Side-chain replacements in a nanobody designed against ribonuclease P protein component 2

The target is ribonuclease P protein component 2 from an unclassified Candidatus Nanohaloarchaea, a subunit of the enzyme that trims the 5′ ends of precursor tRNAs. Its site comprises helical surfaces and an adjoining loop. The binder is a 113-residue nanobody, numbered sequentially rather than by an antibody scheme. All structures and binding outcomes here are computed predictions, not measurements.

Target sequence: MKPLPPSIREKKRYLKFKVHAERDVEFGEIADAIWNSSLNYLGSKKTGEANHWLIKNQFDKDRQTGIIKVERSLLDDFRSSIALIDEIGDKNGFIEIQRVSGSIKKLKNDS

Starting nanobody: EVQLVESGGGVVQPGGSLRLSCVASRITISGNIMAWYRQTPGNQRDWLATILASGSTVYADSVKGRFTVSRDNAKNTVYLQMNSLRPEDTALYYCRDDAYDYWGQGTLVTVSS

A model of the two together, with the target as the first chain:
Amino acid sequence: MKPLPPSIREKKRYLKFKVHAERDVEFGEIADAIWNSSLNYLGSKKTGEANHWLIKNQFDKDRQTGIIKVERSLLDDFRSSIALIDEIGDKNGFIEIQRVSGSIKKLKNDS
Amino acid sequence: EVQLVESGGGVVQPGGSLRLSCVASRITISGNIMAWYRQTPGNQRDWLATILASGSTVYADSVKGRFTVSRDNAKNTVYLQMNSLRPEDTALYYCRDDAYDYWGQGTLVTVSS
Repeated sequence: MKPLPPSIREKKRYLKFKVHAERDVEFGEIADAIWNSSLNYLGSKKTGEANHWLIKNQFDKDRQTGIIKVERSLLDDFRSSIALIDEIGDKNGFIEIQRVSGSIKKLKNDS
Repeated sequence: EVQLVESGGGVVQPGGSLRLSCVASRITISGNIMAWYRQTPGNQRDWLATILASGSTVYADSVKGRFTVSRDNAKNTVYLQMNSLRPEDTALYYCRDDAYDYWGQGTLVTVSS
């Protein structure tokens, strides 16, 4: 049985987010917070199914905004895990989901 | 274009060890989030381990203590050291690059006596 071609992908959603924390945070600190919350809330199986990607080249350190890609079927579960974040980089902070779209282009224009 | 090539798979007896490699081309993996997954036929991919941009590592409960993910920036390569292998670790193993949402073709690991 041959594997599926890379071009046949699960339906996906993009989340535009803004970080609100006691200080500006680095990309890696946000990534750590998201990964840890997803594992704690969803467990290993759903975290893998969500297939989330924090898109590095879309992170704006000055504005503290970025974009996450996630599988559509796990969008609501993943959003819930994001909502549970209350610390980023050992400081108080949370992540506001500003907009959800099936098109990354719509989100890039709102930076 | 961007390619991730997994290697190091093979047939090994229970309790054995393997080290998988994921070599990236056309991108630099330094500072990227890289992850390992595995898949059995007819099933979804299971997440195993991630090395974060900071260099911190996180693991699925099923492999914690047995698997170690690491990165060699000079070789543009991510590794998965697999110890104490069990028959249920038999699967096609994939690496993933966060920045480009790419998957490799996979490398097969068979744990069987």

In the starting model, binder Trp47 (framework) and Thr50, Leu52 and Val58 (CDR2) surround target Trp35. Binder Ile33 (CDR1) rests on target Phe27 and Ala31, while CDR3 reaches target Asn51, Trp53 and Lys69. This design is the first lead, and each step makes replacements in the current lead.

Step 1. Binding is examined for the Arg96Lys and Ala99Val variant, and the predicted result is approximate parity with the current lead. In CDR3, Arg96 hydrogen-bonds to target Asn51 and lies against Trp53, whereas lysine only grazes Asn51. Valine, like alanine, scarcely reaches target Trp53. The lost contacts apparently contribute little in this pose, and the lead is unchanged.

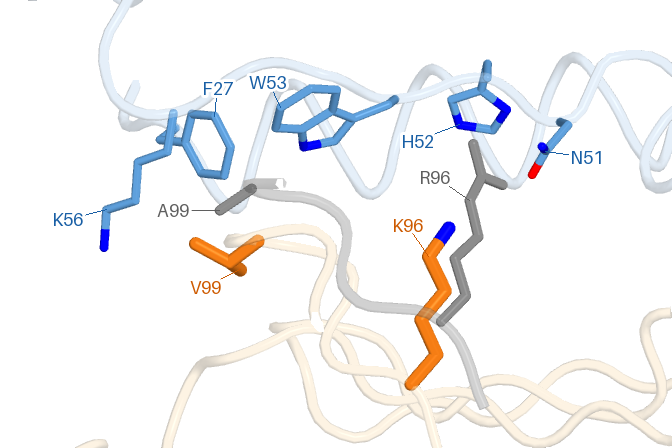
Arg96Lys and Ala99Val near target Asn51 and Trp53, with old side chains in gray, new ones in orange and target residues in blue. Each close-up shows one of several predicted models, with close polar atoms joined by dashes; a bond that most other predictions lack is treated as absent in the text.

Step 2. Checked in silico, Leu52Arg with Ser54His and Asp101Leu looks like a large downgrade and is not retained. The variant cannot be placed reliably. In the lead, Leu52 lies on target Asp32 and Trp35, Ser54 brushes the same aspartate, and CDR3 Asp101 forms a salt bridge with target Lys69. Putting a charge against the tryptophan or removing the ion pair could each be costly.

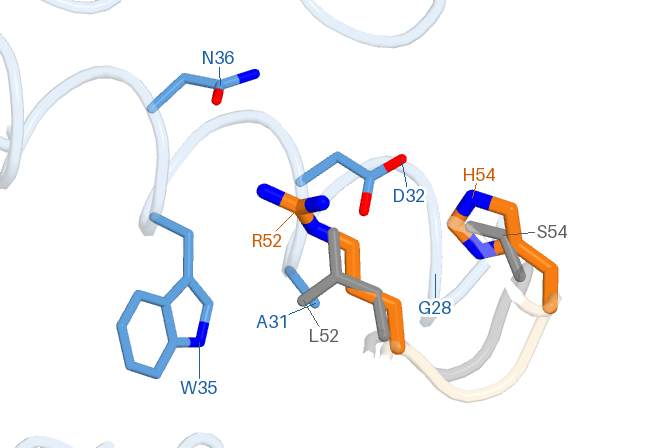
Leu52Arg and Ser54His, overlaid on the earlier pose, near target Asp32 and Trp35.

Step 3. The complex bearing Asn32Asp, Ile33Thr and Thr50Ala is predicted to be much tighter than with the current lead. Binder position 32 in CDR1 goes from marginal contact with target Lys56 to a salt bridge. Position 33 leaves target Phe27 and Ala31 for Trp35, which position 50 still touches. The pose shifts, and binder Ala53 and Ser54 gain backbone hydrogen bonds with target Asp32. Smaller side chains may let CDR2 settle closer, although this step cannot separate the three effects. The variant becomes the lead.

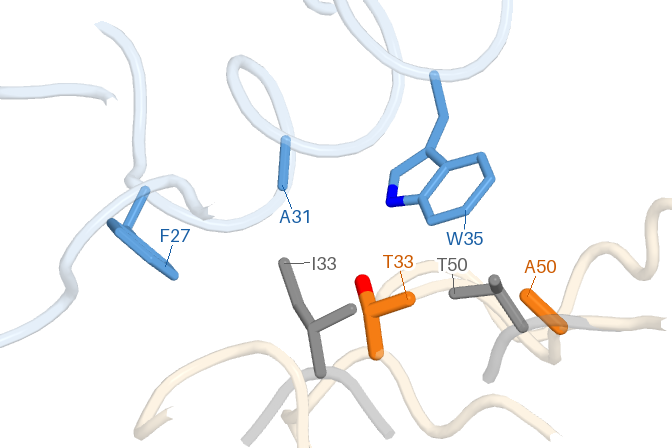
Ile33Thr and Thr50Ala with target Phe27, Ala31 and Trp35.

Step 4. Thr33Phe, Ser54Ala and Asp101Tyr may render the binder far less potent than the current lead, according to the prediction. No dependable pose emerges, and the lead stands. Phenylalanine might crowd target Trp35 where threonine fits, and alanine lacks the hydroxyl that bonds to target Asp32. Tyrosine also adds bulk where Asp101 now meets target Trp53.

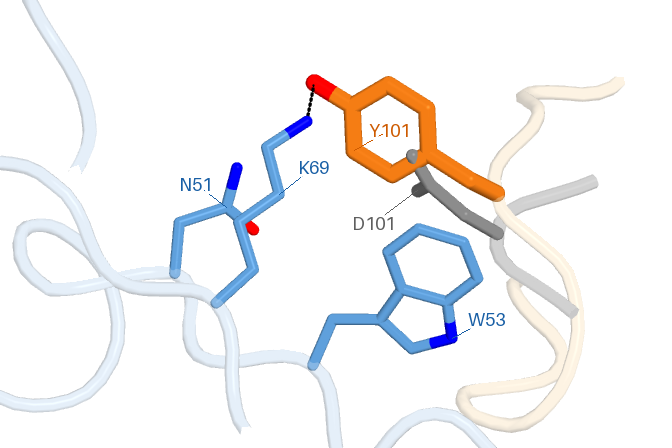
Asp101Tyr with target Asn51, Trp53 and Lys69.

Step 5. As far as predicted binding goes, Asp32Gly with Tyr59Asp and Arg96Gln is strongly detrimental and is dropped. The model finds no convincing placement. Tyr59 in CDR2 only skims target Ser44, and Arg96 now only skims the target loop from Asn51 to Trp53. The clearest loss is the salt bridge to target Lys56, though the other replacements may contribute.

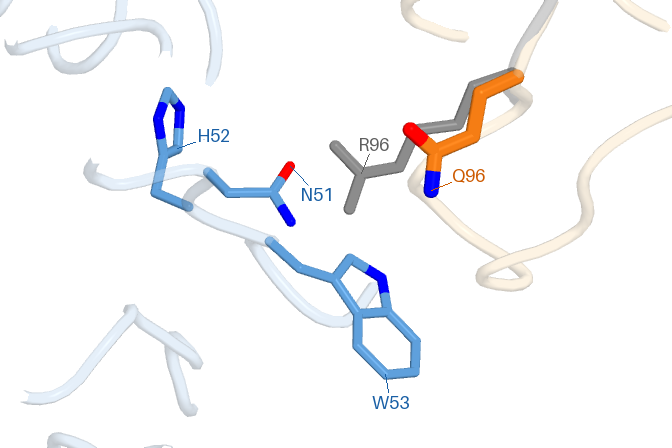
Arg96Gln, overlaid on the earlier pose, beside target Asn51, His52 and Trp53.

Step 6. For Ala50Asn, Ala53Gly and Tyr100Phe, the predicted outcome is a large loss of affinity. The pose is unresolved, and the lead is kept. Asparagine brings a larger, polar group toward target Trp35, and glycine removes the methyl group beside target Gly28. Phenylalanine preserves the CDR3 ring that lies on target Lys56, making it the most conservative of the three.

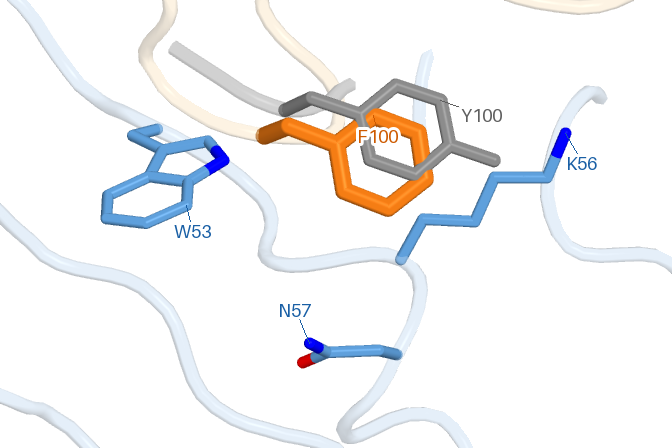
Tyr100Phe with target Trp53, Lys56 and Asn57.

Step 7. The Asp32Tyr and Leu52Ala variant is examined, and the computed result is a large loss relative to the current lead, which stays. It has no reliable pose. Tyrosine cannot form the salt bridge with target Lys56, and alanine is probably too short to cover target Asp32 and Trp35 as leucine does.

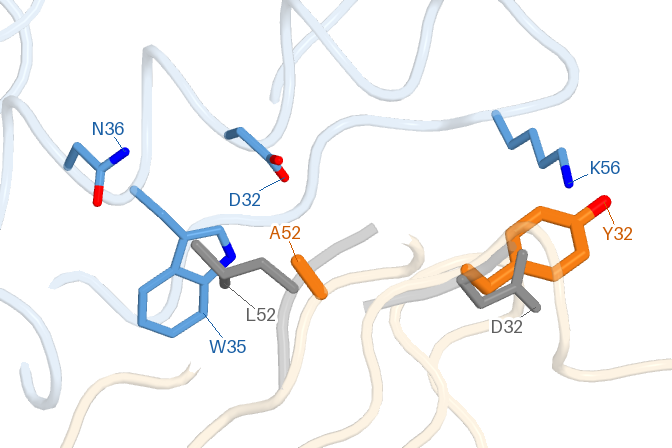
Leu52Ala and Asp32Tyr, overlaid on the earlier pose, near target Asp32, Trp35 and Lys56.

Step 8. In silico, Ala53Leu with Ala99Ile looks like a severe downgrade and is set aside. No trustworthy pose is obtained. Both alanines sit close to the target: Ala53 against Gly28, and Ala99 against Phe27 and Lys56, with backbone hydrogen bonds to Trp53 and Lys56. A bulky leucine or a β-branched isoleucine could disrupt these close approaches.

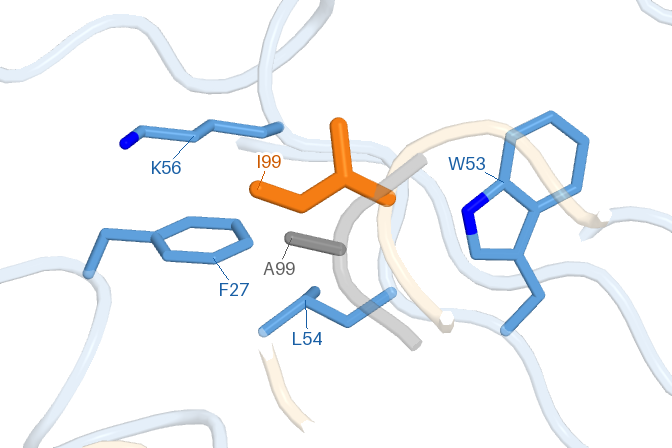
Ala99Ile among target Phe27, Trp53, Leu54 and Lys56.

Step 9. The modelled complex bearing Ser54Gly, Arg96His and Tyr100Arg is likely much looser than with the current lead, which is retained. The placement is uncertain. Glycine forfeits the side-chain hydrogen bond to target Asp32, and arginine at position 100 puts a positive charge beside target Lys56. The light contacts of Arg96 give little basis for judging histidine.

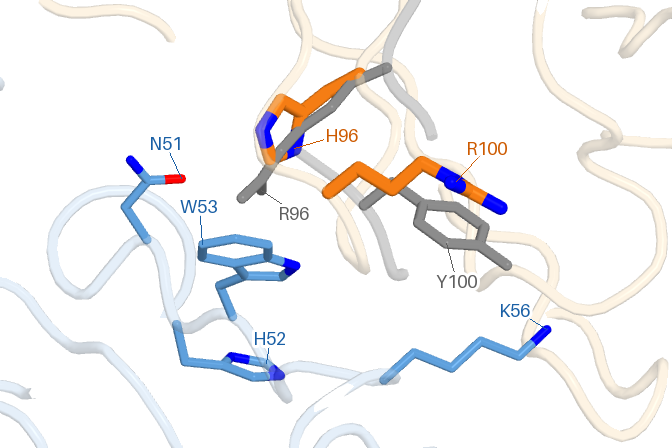
Tyr100Arg and Arg96His with target Asn51, His52, Trp53 and Lys56.

Step 10. Asp98Pro, Ala99Tyr and Tyr100Lys are predicted to render the binder less potent, so the lead is unchanged. Proline keeps the backbone hydrogen bond to target Trp53 and also leans on that residue. Tyr99 touches target Lys56 but loses the Phe27 contact and both of alanine's backbone hydrogen bonds. Lys100 makes no persistent contact, perhaps being repelled by Lys56. These CDR3 losses plausibly outweigh the few new contacts.

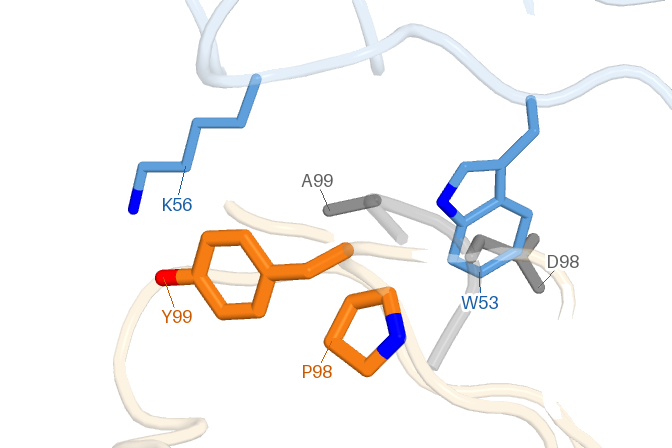
Ala99Tyr and Asp98Pro near target Trp53 and Lys56, with the earlier binder overlaid on the new pose.

Step 11. For predicted binding, Ala53Gly alone is strongly detrimental and is not carried forward. Alanine lies against target Gly28 and makes a backbone hydrogen bond with target Asp32, while glycine retains only a faint contact with the aspartate. The methyl group probably fills the space over Gly28 and steadies the CDR2 turn. This replacement could by itself account for the loss in step 6.

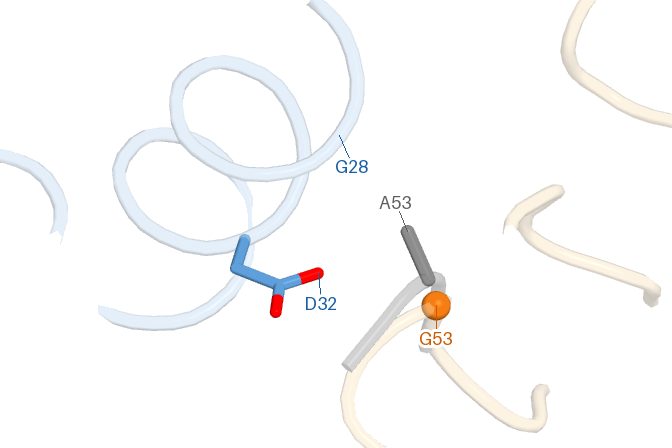
Ala53Gly beside target Gly28 and Asp32.

Step 12. For Asp32Asn, the predicted outcome is a loss of affinity, and the lead keeps its aspartate. The salt bridge to target Lys56 becomes a hydrogen bond, and binder Trp47 loses contact with target Gly48. Because the two side chains are nearly the same shape, the negative charge appears to be what helps. It may therefore have supplied part of the gain in step 3.

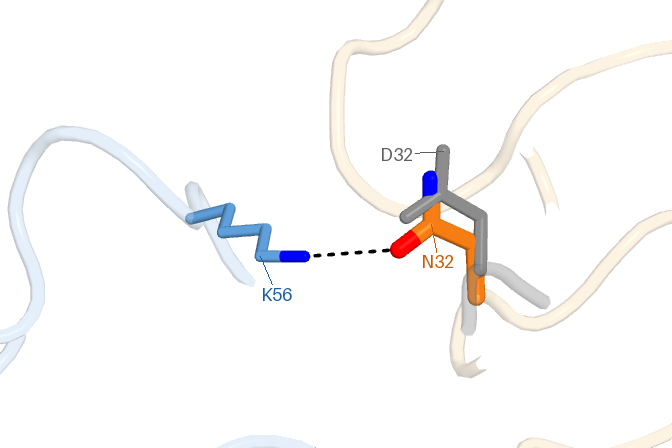
Asp32Asn facing target Lys56.

Step 13. Binding is examined for Ser54Leu, and the predicted result is a gain over the current lead. Leucine gives up the hydroxyl bond to target Asp32 but keeps the backbone hydrogen bond and lies along target Glu29 and Asp32. Covering the carbon portions of these acidic residues seems to be worth more, even though binder Ala50 loses contact with target Trp35 and Trp47 with Gly48. The missing hydroxyl alone is thus unlikely to explain steps 4 and 9. This variant becomes the lead.

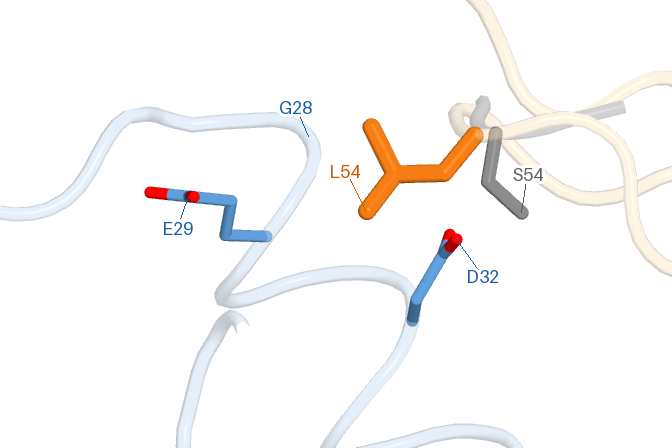
Ser54Leu with target Gly28, Glu29 and Asp32.

Step 14. Checked computationally, Asp32Ile with Arg96Leu looks like a large downgrade and is discarded. Isoleucine touches target Lys56 but cannot pair with its charge, and Leu96 loses even the light contact with the target loop. A salt bridge from binder Asp101 to target Lys69 appears, evidently without compensating.

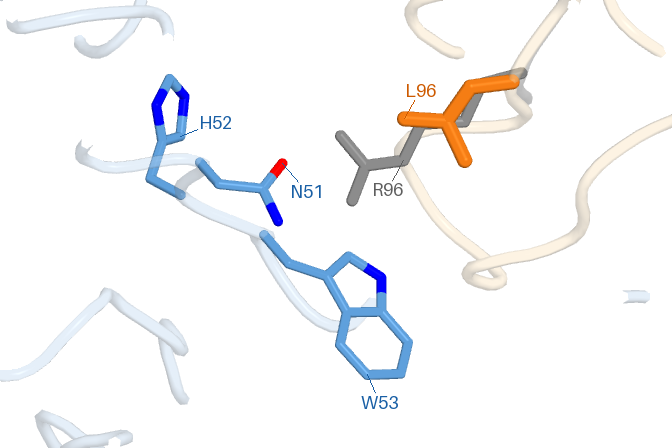
Arg96Leu near target Asn51, His52 and Trp53.

Step 15. The complex bearing Thr33Asp, Ala53Leu and Tyr100Phe is expected to be much looser, and the current lead stands. Asp33 hydrogen-bonds to target Trp35 but sits near the like charge of target Asp32. Leu53 still touches target Gly28 but loses the backbone hydrogen bond to that aspartate, while Phe100 stays on target Lys56. Repulsion and a displaced CDR2 turn are plausible causes, and binder Asp101 again pairs with target Lys69 without rescuing the variant.

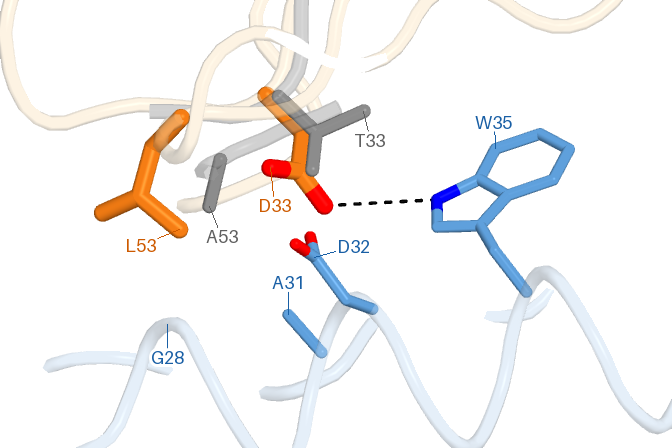
Thr33Asp and Ala53Leu with target Gly28, Asp32 and Trp35.

Step 16. Leu52Pro, Leu54Ile and Asp98Gly may render the binder far less potent in the model, and none is kept. No credible pose results. Proline and β-branched isoleucine could distort the CDR2 turn over target Asp32. Glycine removes the side chain with which Asp98, in this lead, touches and hydrogen-bonds to target Trp35.

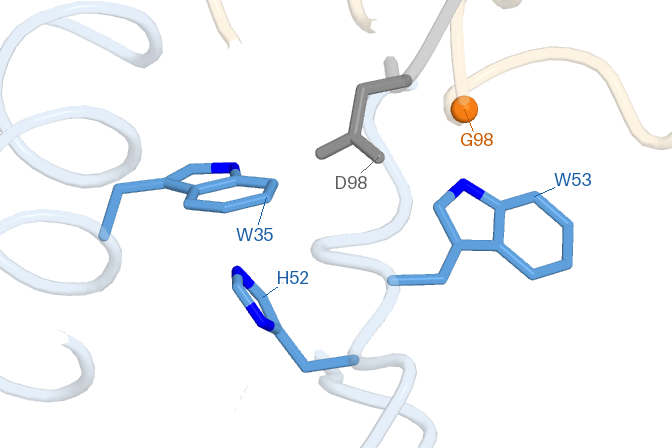
Asp98Gly, overlaid on the earlier pose, near target Trp35, His52 and Trp53.

Step 17. As far as predicted binding goes, Asp98His with Ala99Phe is beneficial. Histidine trades the hydrogen bond to target Trp35 for one to the backbone of target His52, and lies against both residues. Phenylalanine keeps alanine's contacts and adds target Ala31. The backbone hydrogen bonds to target Trp53 and Lys56 survive at both positions. The rings probably fill the interface better, although their shares are unknown and the salt bridge from binder Asp32 to target Lys56 is lost. The variant becomes the lead.

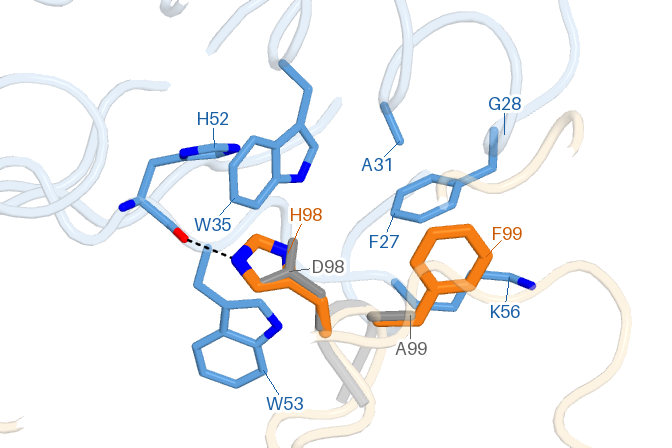
Ala99Phe and Asp98His with target Phe27, Ala31, Trp35, His52, Trp53 and Lys56.

The step 17 design is the best overall, with a confidently modelled interface and far better predicted binding than the start. It carries Asn32Asp, Ile33Thr, Thr50Ala, Ser54Leu, Asp98His and Ala99Phe.

Final nanobody: EVQLVESGGGVVQPGGSLRLSCVASRITISGDTMAWYRQTPGNQRDWLAAILALGSTVYADSVKGRFTVSRDNAKNTVYLQMNSLRPEDTALYYCRDHFYDYWGQGTLVTVSS

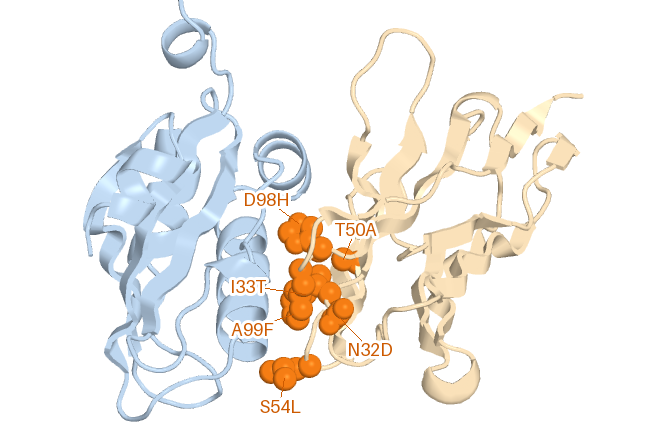
The final complex, with the target in pale blue, the binder in pale orange and side chains that differ from the start as orange spheres.

The predictions favor a binder that encloses target Trp35, here with Thr33, Trp47, Leu52 and His98. Over target Gly28, Glu29 and Asp32, they favor alanine at binder position 53 and leucine at 54, each keeping a backbone hydrogen bond with the aspartate. In CDR3 they favor His98 and Phe99 as a pair, with backbone bonds to target Trp53 and Lys56 intact and an aromatic ring at position 100 on that lysine. Aspartate is preferred to asparagine at binder position 32, although its salt bridge is absent from the final model. Binder Trp47, Val58 and Asp61 extend the interface to target Leu39 and Ser44 but are never varied.

The clearest replacement to avoid is glycine at position 53. Evidence from combined replacements also argues against leucine there, loss of Leu52, a bulky or acidic residue at 33, and a positive charge at 100. Size alone is a poor guide at position 99, since variants with isoleucine or tyrosine are predicted to bind less well while the one with phenylalanine improves.